The surface covered by the nanobody in this study, on a DUF3019 domain-containing protein from Psychrosphaera, was made of short strands, the loops between them and a few residues near the C-terminus. It offered exposed backbone, acidic side chains and aromatic rings.

Target sequence: MQFTFNHAVNRLILGKLSLLLTIFTMSPANAANETLTITPDQCVALTQGQRCYVDATLTWTSPTVGNYCLYSSQQVKPLTCWQLKNSGQFSREFADDKNIIFTLKIENEAAEIATQQLKITWVHQKRGQPRMWWRIF

Starting nanobody (VHH): QVQLQESGGGLVQAGGSLRLSCAASGIDLSGYKAAWYRQTPGKQRERIAIIDPGGGTSYVDSVKGRFTISRDDAKNTMYLQMNSLIPEDTAVYYCNLRVEIDRVLVQFWGRGTQVTVSS

Here is the predicted structure of the unmutated complex.
């Protein structure tokens, strides 16, 4: 806290309180944003280049009720769409040997309003050297 | 190190049965989801059966009523009983172990075992 309250003169306190109240009222304004999350957000294959198979759940929210579609980088068509919703959930088995990008869009609009990825990584490389987090198991 | 080893595959006539086994070492199967997948040439692997740590199971429609997944924790081994086999069941069968910690899934695979169903 870079400001302190003083019990000095009432007009100075009222003036500082008005300035502090103005700053305080400006602070509560939050930008409501669309969210897109994926769980799990990482799939670890045994060897570099192997496909990783994961049951993943994508969850989205929006401050606005509308028509939304979920896309993946694996296909042109949307995975699914929702009508007159401000949230949704989609689960499927995904499989790839590289990261999959997911995008939330308003139906019939090109703009990406939220983006998330499923990361594909591996344990063993050319020399069979495990990554550090592998050793936790 | 974690290893999964399938066995029990082979050639069988349509209408016959096979029991596949997946022995695990380096990790206890108990406490984790495990699954059977199958793959034909040129296609992606298909998950056909899964067993949860609590013993709950699920199957794809094409094998429901014919295949049974099970687990013997004392032997650290998972099984797939396959009955009423048809030529469409011909594939390489893989066992899969899934370890999820927080938001990260780590999966382990066996080498696969060939099942061939002749008409």
């Amino acid at each position: 806290m870079q400001f302190t309250f003083n019990h000095a003169v009432n007009r100075l306190i009222l003036g500082k309180l008005s300035l502090l109240l103005t700053i305080f009222t400006m602070s509560p304004a939050n930008a409501a944003n669309e969210t897109l999350t994926i769980t799990p957000d990482q799939c670890v294959a045994l060897t570099q280049g192997q496909r990783c198979y994961v049951d993943a759940t994508l969850t989205w929210t929006s401050p606005t009720v509308g028509n939304y579609c979920l896309y993946s980088s694996q296909q042109v068509k949307p995975l699914t769409c929702w009508q007159l919703k401000n949230s949704g959930q989609f689960s499927r088995e995904f499989a790839d040997d590289k990261n999959i990008i997911f995008t939330l869009k308003i139906e019939n609009e090109a703009a990406e309003i939220a983006t998330q990825q499923l990361k594909i990584t591996w344990v063993h490389q050319k020399r069979g050297q495990p990554r550090m987090w592998w050793r936790i198991f | 190190q974690v290893q999964l080893q399938e066995s029990g595959g082979g050639l069988v006539q349509a209408g016959g049965s096979l029991r596949l086994s997946c022995a695990a070492s380096g990790i206890d199967l108990s406490g984790y989801k495990a699954a059977w997948y199958r793959q034909t040439p040129g296609k992606q692997r298909e998950r056909i059966a899964i067993i949860d740590p609590g013993g709950g199971t699920s199957y794809v429609d094409s094998v429901k009523g014919r295949f049974t997944i099970s687990r013997d924790d004392a032997k650290n081994t998972m099984y797939l009983q396959m009955n009423s086999l048809i030529p469409e069941d011909t594939a390489v069968y893989y066992c899969n172990l899934r370890v999820e910690i927080d938001r990260v899934l780590v999966q382990f695979w066996g080498r696969g075992t060939q099942v061939t169903v002749s008409s």

All structures were modelled, and every effect on binding described here came from calculation rather than experiment. Residues were numbered sequentially along each chain, not by an antibody scheme.

In the starting model, the binder's CDR3 loop paired its backbone with target Asp41, Gln42 and Val44, while framework residues met target Arg51, Tyr53, Asp55 and Glu93. Every mutation was made in CDR3 of the best design so far, called the baseline.

The first design, p.Arg103Asn, outperformed the starting nanobody in silico. Arginine had formed a salt bridge with target Asp41 and hydrogen bonds to Ile38 and Thr39. Asparagine gave these up, but kept the backbone pairing, hydrogen-bonded to Asp41 and lay against Thr39 and Pro40. A compact polar group may have fitted this turn better, though the contacts did not settle why. This design became the baseline.

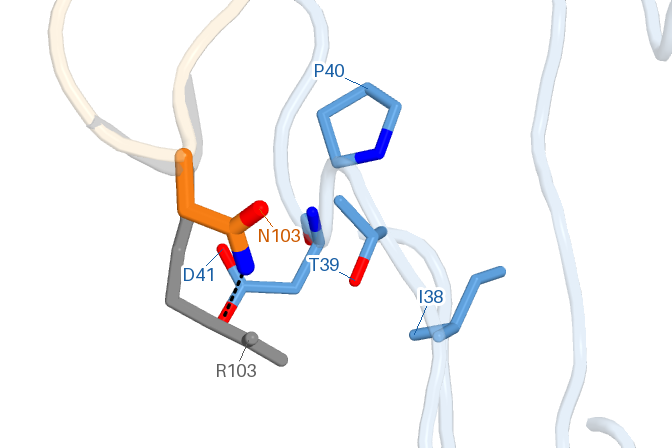
The p.Arg103Asn site beside target Ile38 to Asp41, with the old side chain gray, the new one orange and target residues blue. These views use one predicted model apiece and draw its polar contacts as dashes; a bond that most other predictions lack is treated as absent in the text.

With p.Leu105Ile, the nanobody underperformed in silico. Both residues paired with the backbone of target Gln42 and Val44 and touched Val54, but isoleucine leaned on Pro40 in place of Cys43. Binder Arg45 also lost its hydrogen bond to target Tyr53, while binder Arg98 gained a salt bridge to Asp55. Branching close to the backbone may have been awkward here, and leucine stayed.

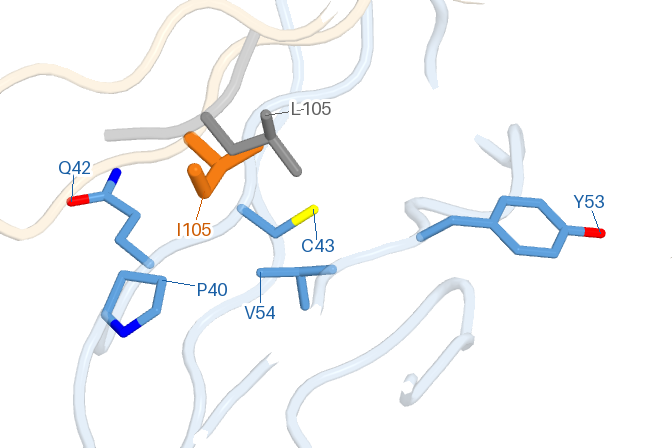
The p.Leu105Ile site with target Pro40, Cys43 and Val54.

A design combining p.Asn103Phe and p.Val104His underperformed by a wide margin in silico. The original pair had rested on target Thr39 to Gln42, but the variant could not be placed reliably on the target. Two rings might have crowded this stretch, although neither could be blamed individually.

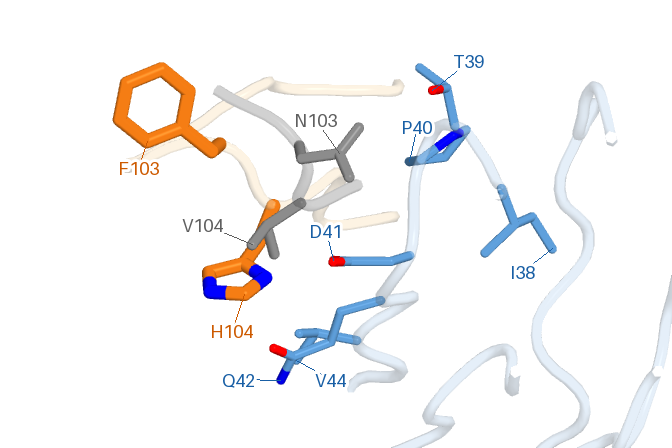
The p.Asn103Phe and p.Val104His variant laid onto the earlier design's pose, near target Thr39 to Gln42.

Together, p.Arg98Leu and p.Leu105Trp heavily underperformed the baseline in silico. Arginine had donated a hydrogen bond to the backbone of target Tyr53, which leucine, having no side-chain donor, only grazed. Tryptophan kept the backbone pairing and spread over Pro40, Val54 and Asp55. Lost polarity, added bulk or both could have been responsible.

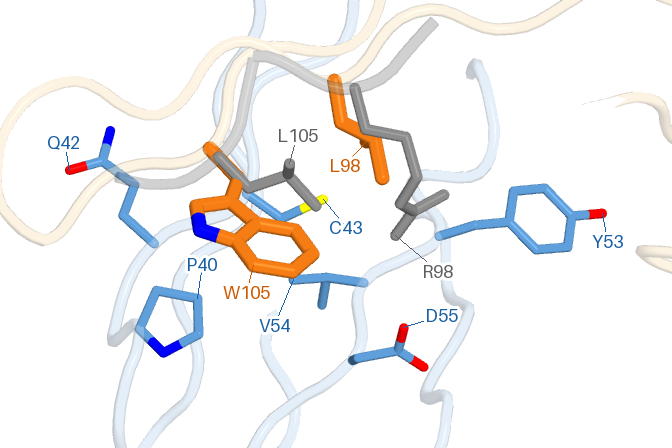
The p.Arg98Leu and p.Leu105Trp sites with target Pro40, Tyr53, Val54 and Asp55.

The pairing of p.Arg98Lys with p.Val106Phe outperformed the baseline in silico. Lysine preserved the positive charge and the bond to the target's Tyr53 backbone. Where valine had touched only Val44 in the baseline, phenylalanine also reached Trp133 and Phe137. Binder Val2 and Val99 joined it on Phe137, and binder Lys33 gained a salt bridge to Asp55. A larger hydrophobic cluster was a plausible cause, though the mutations were not separated. Both were carried forward.

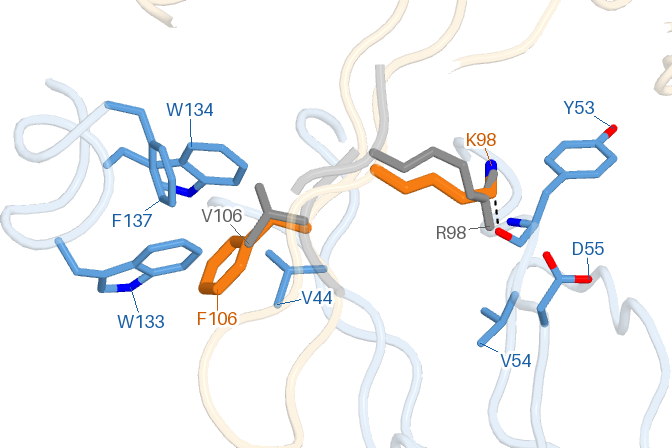
The p.Arg98Lys and p.Val106Phe sites with target Val44, Tyr53, Trp133 and Phe137.

Introducing p.Ile101Leu made no appreciable difference in silico. Isoleucine had lain against target Phe137, whereas leucine found no lasting partner. That contact appeared dispensable, and the baseline was left alone.

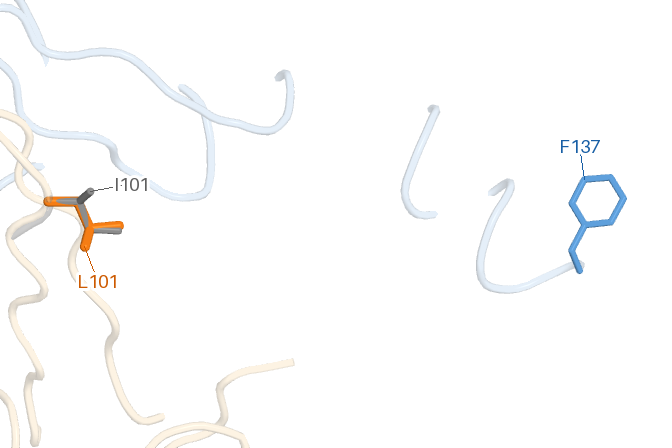
The p.Ile101Leu site and target Phe137.

Next came p.Glu100Val with p.Leu105Asn, a design that outperformed the baseline in silico. Binder position 100 only brushed target Pro40 before and after, although the mutation removed a negative charge near an acidic surface. Asparagine kept leucine's backbone pairing and its contacts with Cys43 and Val54, left Pro40, and added a hydrogen bond to the Tyr53 backbone. Binder Lys98 gave up its own bond there, settling against Tyr53 and Val54 and forming a salt bridge with Glu93. This rearrangement may have contributed, and both mutations entered the baseline.

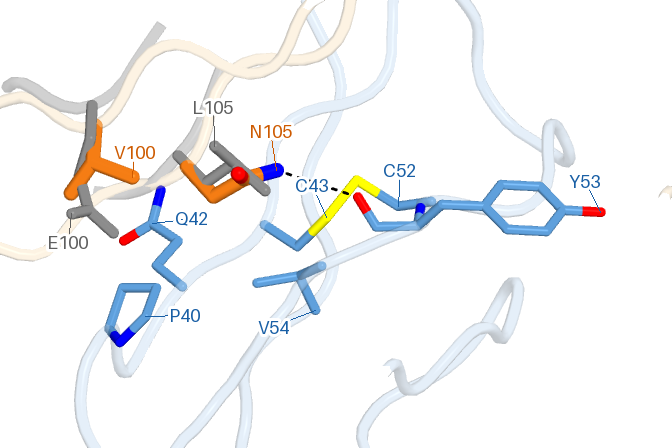
The p.Glu100Val and p.Leu105Asn sites with target Pro40, Cys43, Tyr53 and Val54.

The design carrying p.Val104Glu and p.Asn105Trp underperformed sharply in silico. Glutamate still rested on target Gln42 and added a salt bridge to Lys126, while tryptophan kept asparagine's contacts and reached Pro40 and Asp55. Binder Lys98, however, lost Val54 and its salt bridge to Glu93. The large ring may have displaced it, so that the new contacts came at a neighbour's expense.

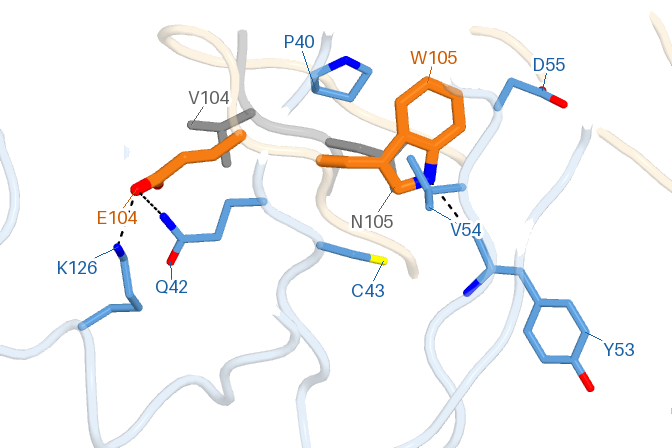
The p.Val104Glu and p.Asn105Trp sites with target Gln42, Val54, Asp55 and Lys126.

In silico, p.Asn103Lys ran level with the baseline. Lysine kept the backbone bond to target Asp41 but lost asparagine's additional hydrogen bond and its contacts with Thr39 and Pro40. It formed no salt bridge. Those side-chain contacts seemed to matter little, and asparagine was retained.

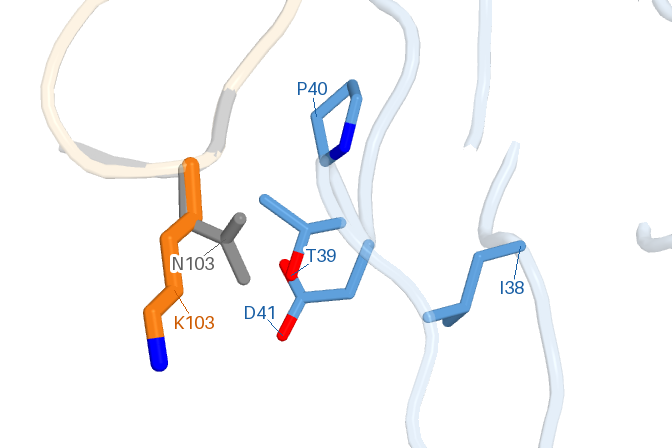
The p.Asn103Lys site beside target Thr39, Pro40 and Asp41.

Combining p.Lys98Leu with p.Phe106Lys produced a design that greatly underperformed in silico. Leucine lost the salt bridge to target Glu93 and scarcely reached Tyr53. The new lysine held none of phenylalanine's contacts with Val44, Trp133, Ile136 and Phe137. Each site had probably received the wrong chemistry: a hydrocarbon beside acids, and a charge beside a hydrophobic patch.

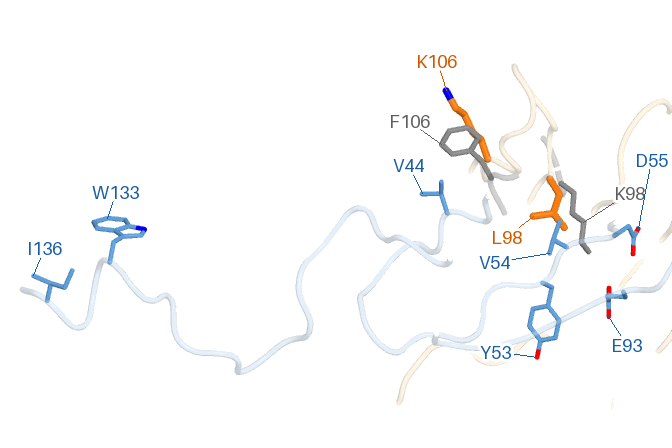
The p.Lys98Leu and p.Phe106Lys sites with target Val44, Tyr53, Glu93 and Trp133.

A design with p.Asn105Ser and p.Phe106Tyr matched the baseline in silico without replacing it. Serine retained the backbone pairing and the contact with target Val54, but lost Cys43 and the Tyr53 hydrogen bond. Tyrosine covered Val44, Trp133 and Phe137, missing only Ile136. A small polar residue and an aromatic ring apparently sufficed, so asparagine's extra bond was not essential in this combination.

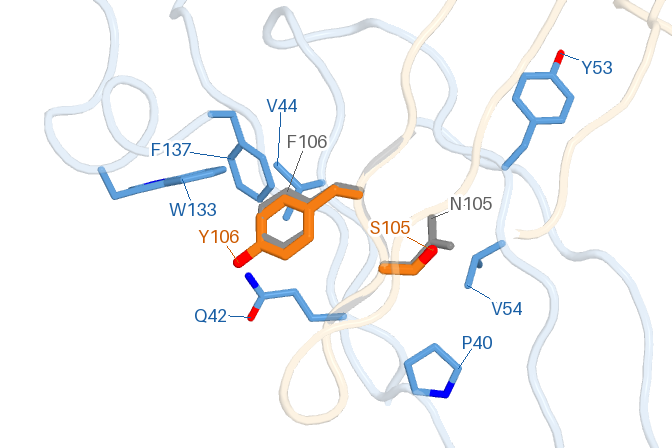
The p.Asn105Ser and p.Phe106Tyr sites with target Val44, Val54, Trp133 and Phe137.

When p.Asn105Thr accompanied p.Phe106Lys, the design underperformed severely in silico. Threonine kept the same contacts as serine had, but lysine hardly met target Val44, and binder Phe108 came away from target Phe137. Loss of the aromatic ring was the likelier cause, although threonine's branching could also have counted.

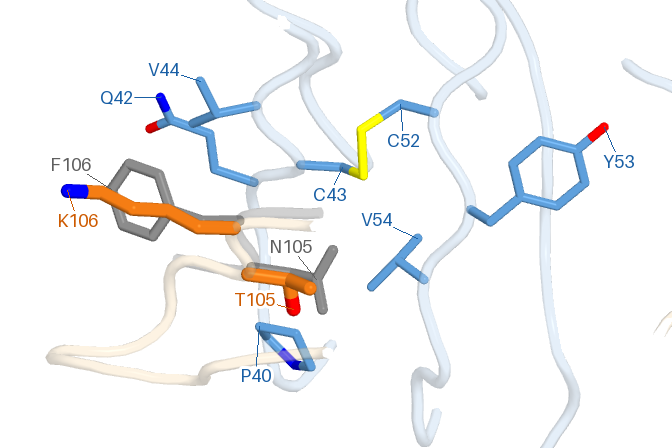
The p.Asn105Thr and p.Phe106Lys sites with target Gln42, Val44 and Val54.

On its own, p.Gln107Trp markedly underperformed in silico. Glutamine had paired its backbone with target Val44 and hydrogen-bonded to the backbone of Arg51 and Tyr53. Tryptophan lost all these bonds and lay against Ala45, Gln50 and Cys52, while binder Phe106 slipped off Trp133. The slender amide had apparently tied two target segments together in a way the ring could not.

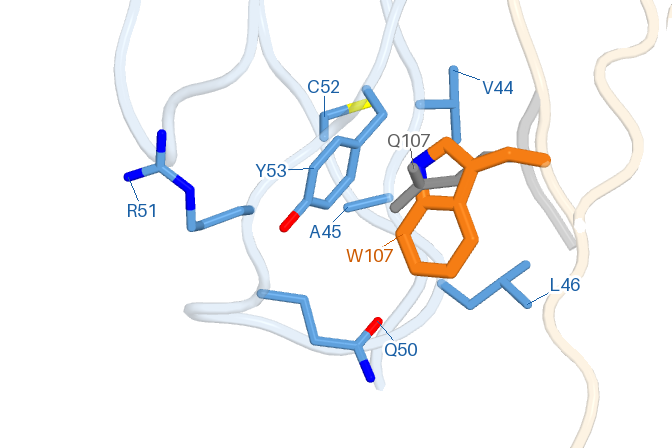
The p.Gln107Trp site among target Val44, Ala45 and Gln50 to Tyr53.

The double mutant p.Val100Ala and p.Phe108Trp underperformed the baseline by far in silico. Alanine lost only a glancing contact with target Pro40. Tryptophan failed to hold phenylalanine's place on Phe137, and binder Phe106 lost Trp133. The bigger ring may have unsettled the aromatic cluster, though its effect was not isolated.

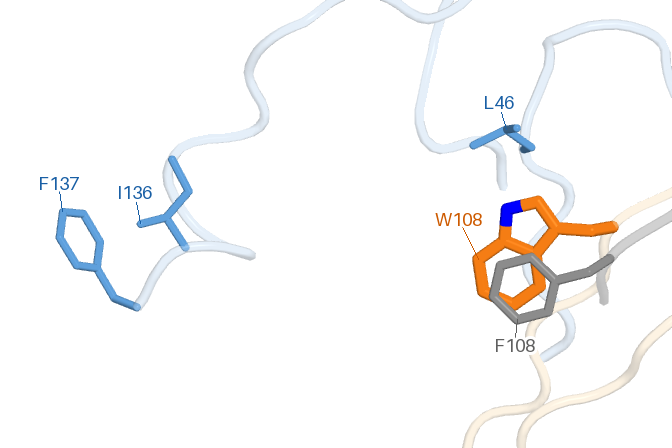
The p.Phe108Trp site with target Leu46, Ile136 and Phe137.

With p.Lys98Asn and p.Asn103Asp, the nanobody strongly underperformed in silico. The short, neutral asparagine barely reached target Tyr53 and lost the Glu93 salt bridge. Aspartate kept the backbone bond to Asp41 but brought two negative charges together. Both mutations plausibly worsened the electrostatic match.

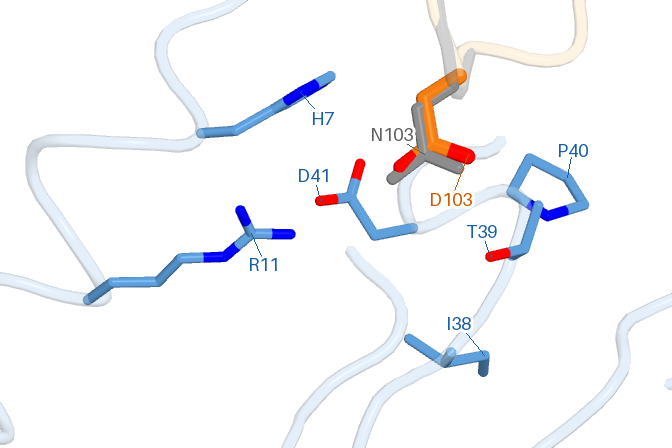
The p.Asn103Asp site near target Thr39, Pro40 and Asp41.

A design bearing p.Lys98Gln and p.Asn105Leu underperformed in silico. Glutamine hydrogen-bonded to the target's Tyr53 backbone but could not replace the salt bridge to Glu93. Leucine kept the backbone pairing and touched Pro40 again, without asparagine's bond to Tyr53. The loss was smaller than in designs with leucine or asparagine at binder position 98, perhaps because glutamine still reached the target, though the accompanying mutations differed.

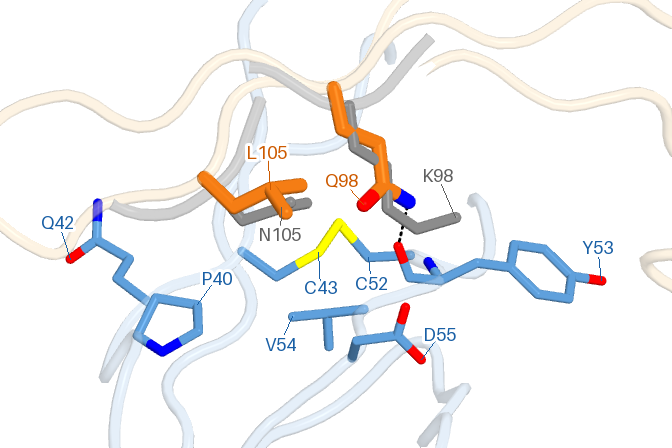
The p.Lys98Gln and p.Asn105Leu sites with target Pro40, Tyr53, Val54 and Asp55.

The best design overall carried p.Arg98Lys, p.Glu100Val, p.Arg103Asn, p.Leu105Asn and p.Val106Phe. It far outperformed the starting nanobody in silico, and its interface was predicted with confidence.

Final nanobody: QVQLQESGGGLVQAGGSLRLSCAASGIDLSGYKAAWYRQTPGKQRERIAIIDPGGGTSYVDSVKGRFTISRDDAKNTMYLQMNSLIPEDTAVYYCNLKVVIDNVNFQFWGRGTQVTVSS

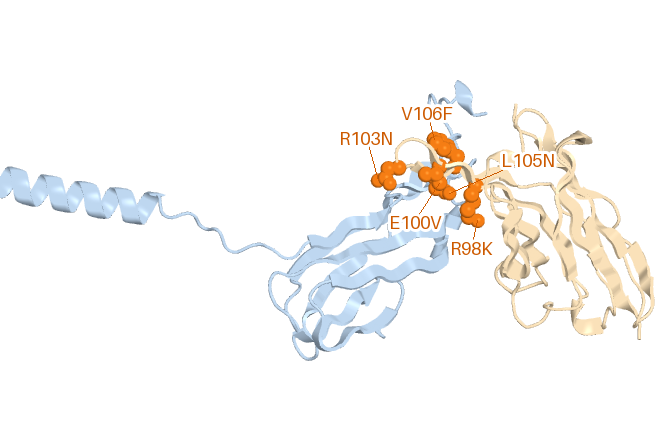
The whole final complex, with the target pale blue, the binder pale orange and the side chains that differ from the start as orange spheres.

The predictions favored a binder whose CDR3 backbone paired with target Asp41, Gln42 and Val44, with Gln107 also bonding to the backbone of Arg51 and Tyr53. Opposite target Asp55 and Glu93 they favored a long, positive side chain at binder position 98, alongside Lys33 and Arg47, with binder Tyr37 and Trp109 resting on target Tyr53. The hydrophobic patch of target Val44, Trp133, Ile136 and Phe137 was best served by phenylalanine or tyrosine at binder position 106, supported by Phe108. Small polar residues suited position 105, and asparagine or lysine suited 103.

The predictions disfavored isoleucine at 105 and tryptophan at 107. On the evidence of paired mutations only, they also disfavored a neutral residue at 98, aspartate or phenylalanine at 103, histidine or glutamate at 104, lysine at 106, and tryptophan at 105 or 108.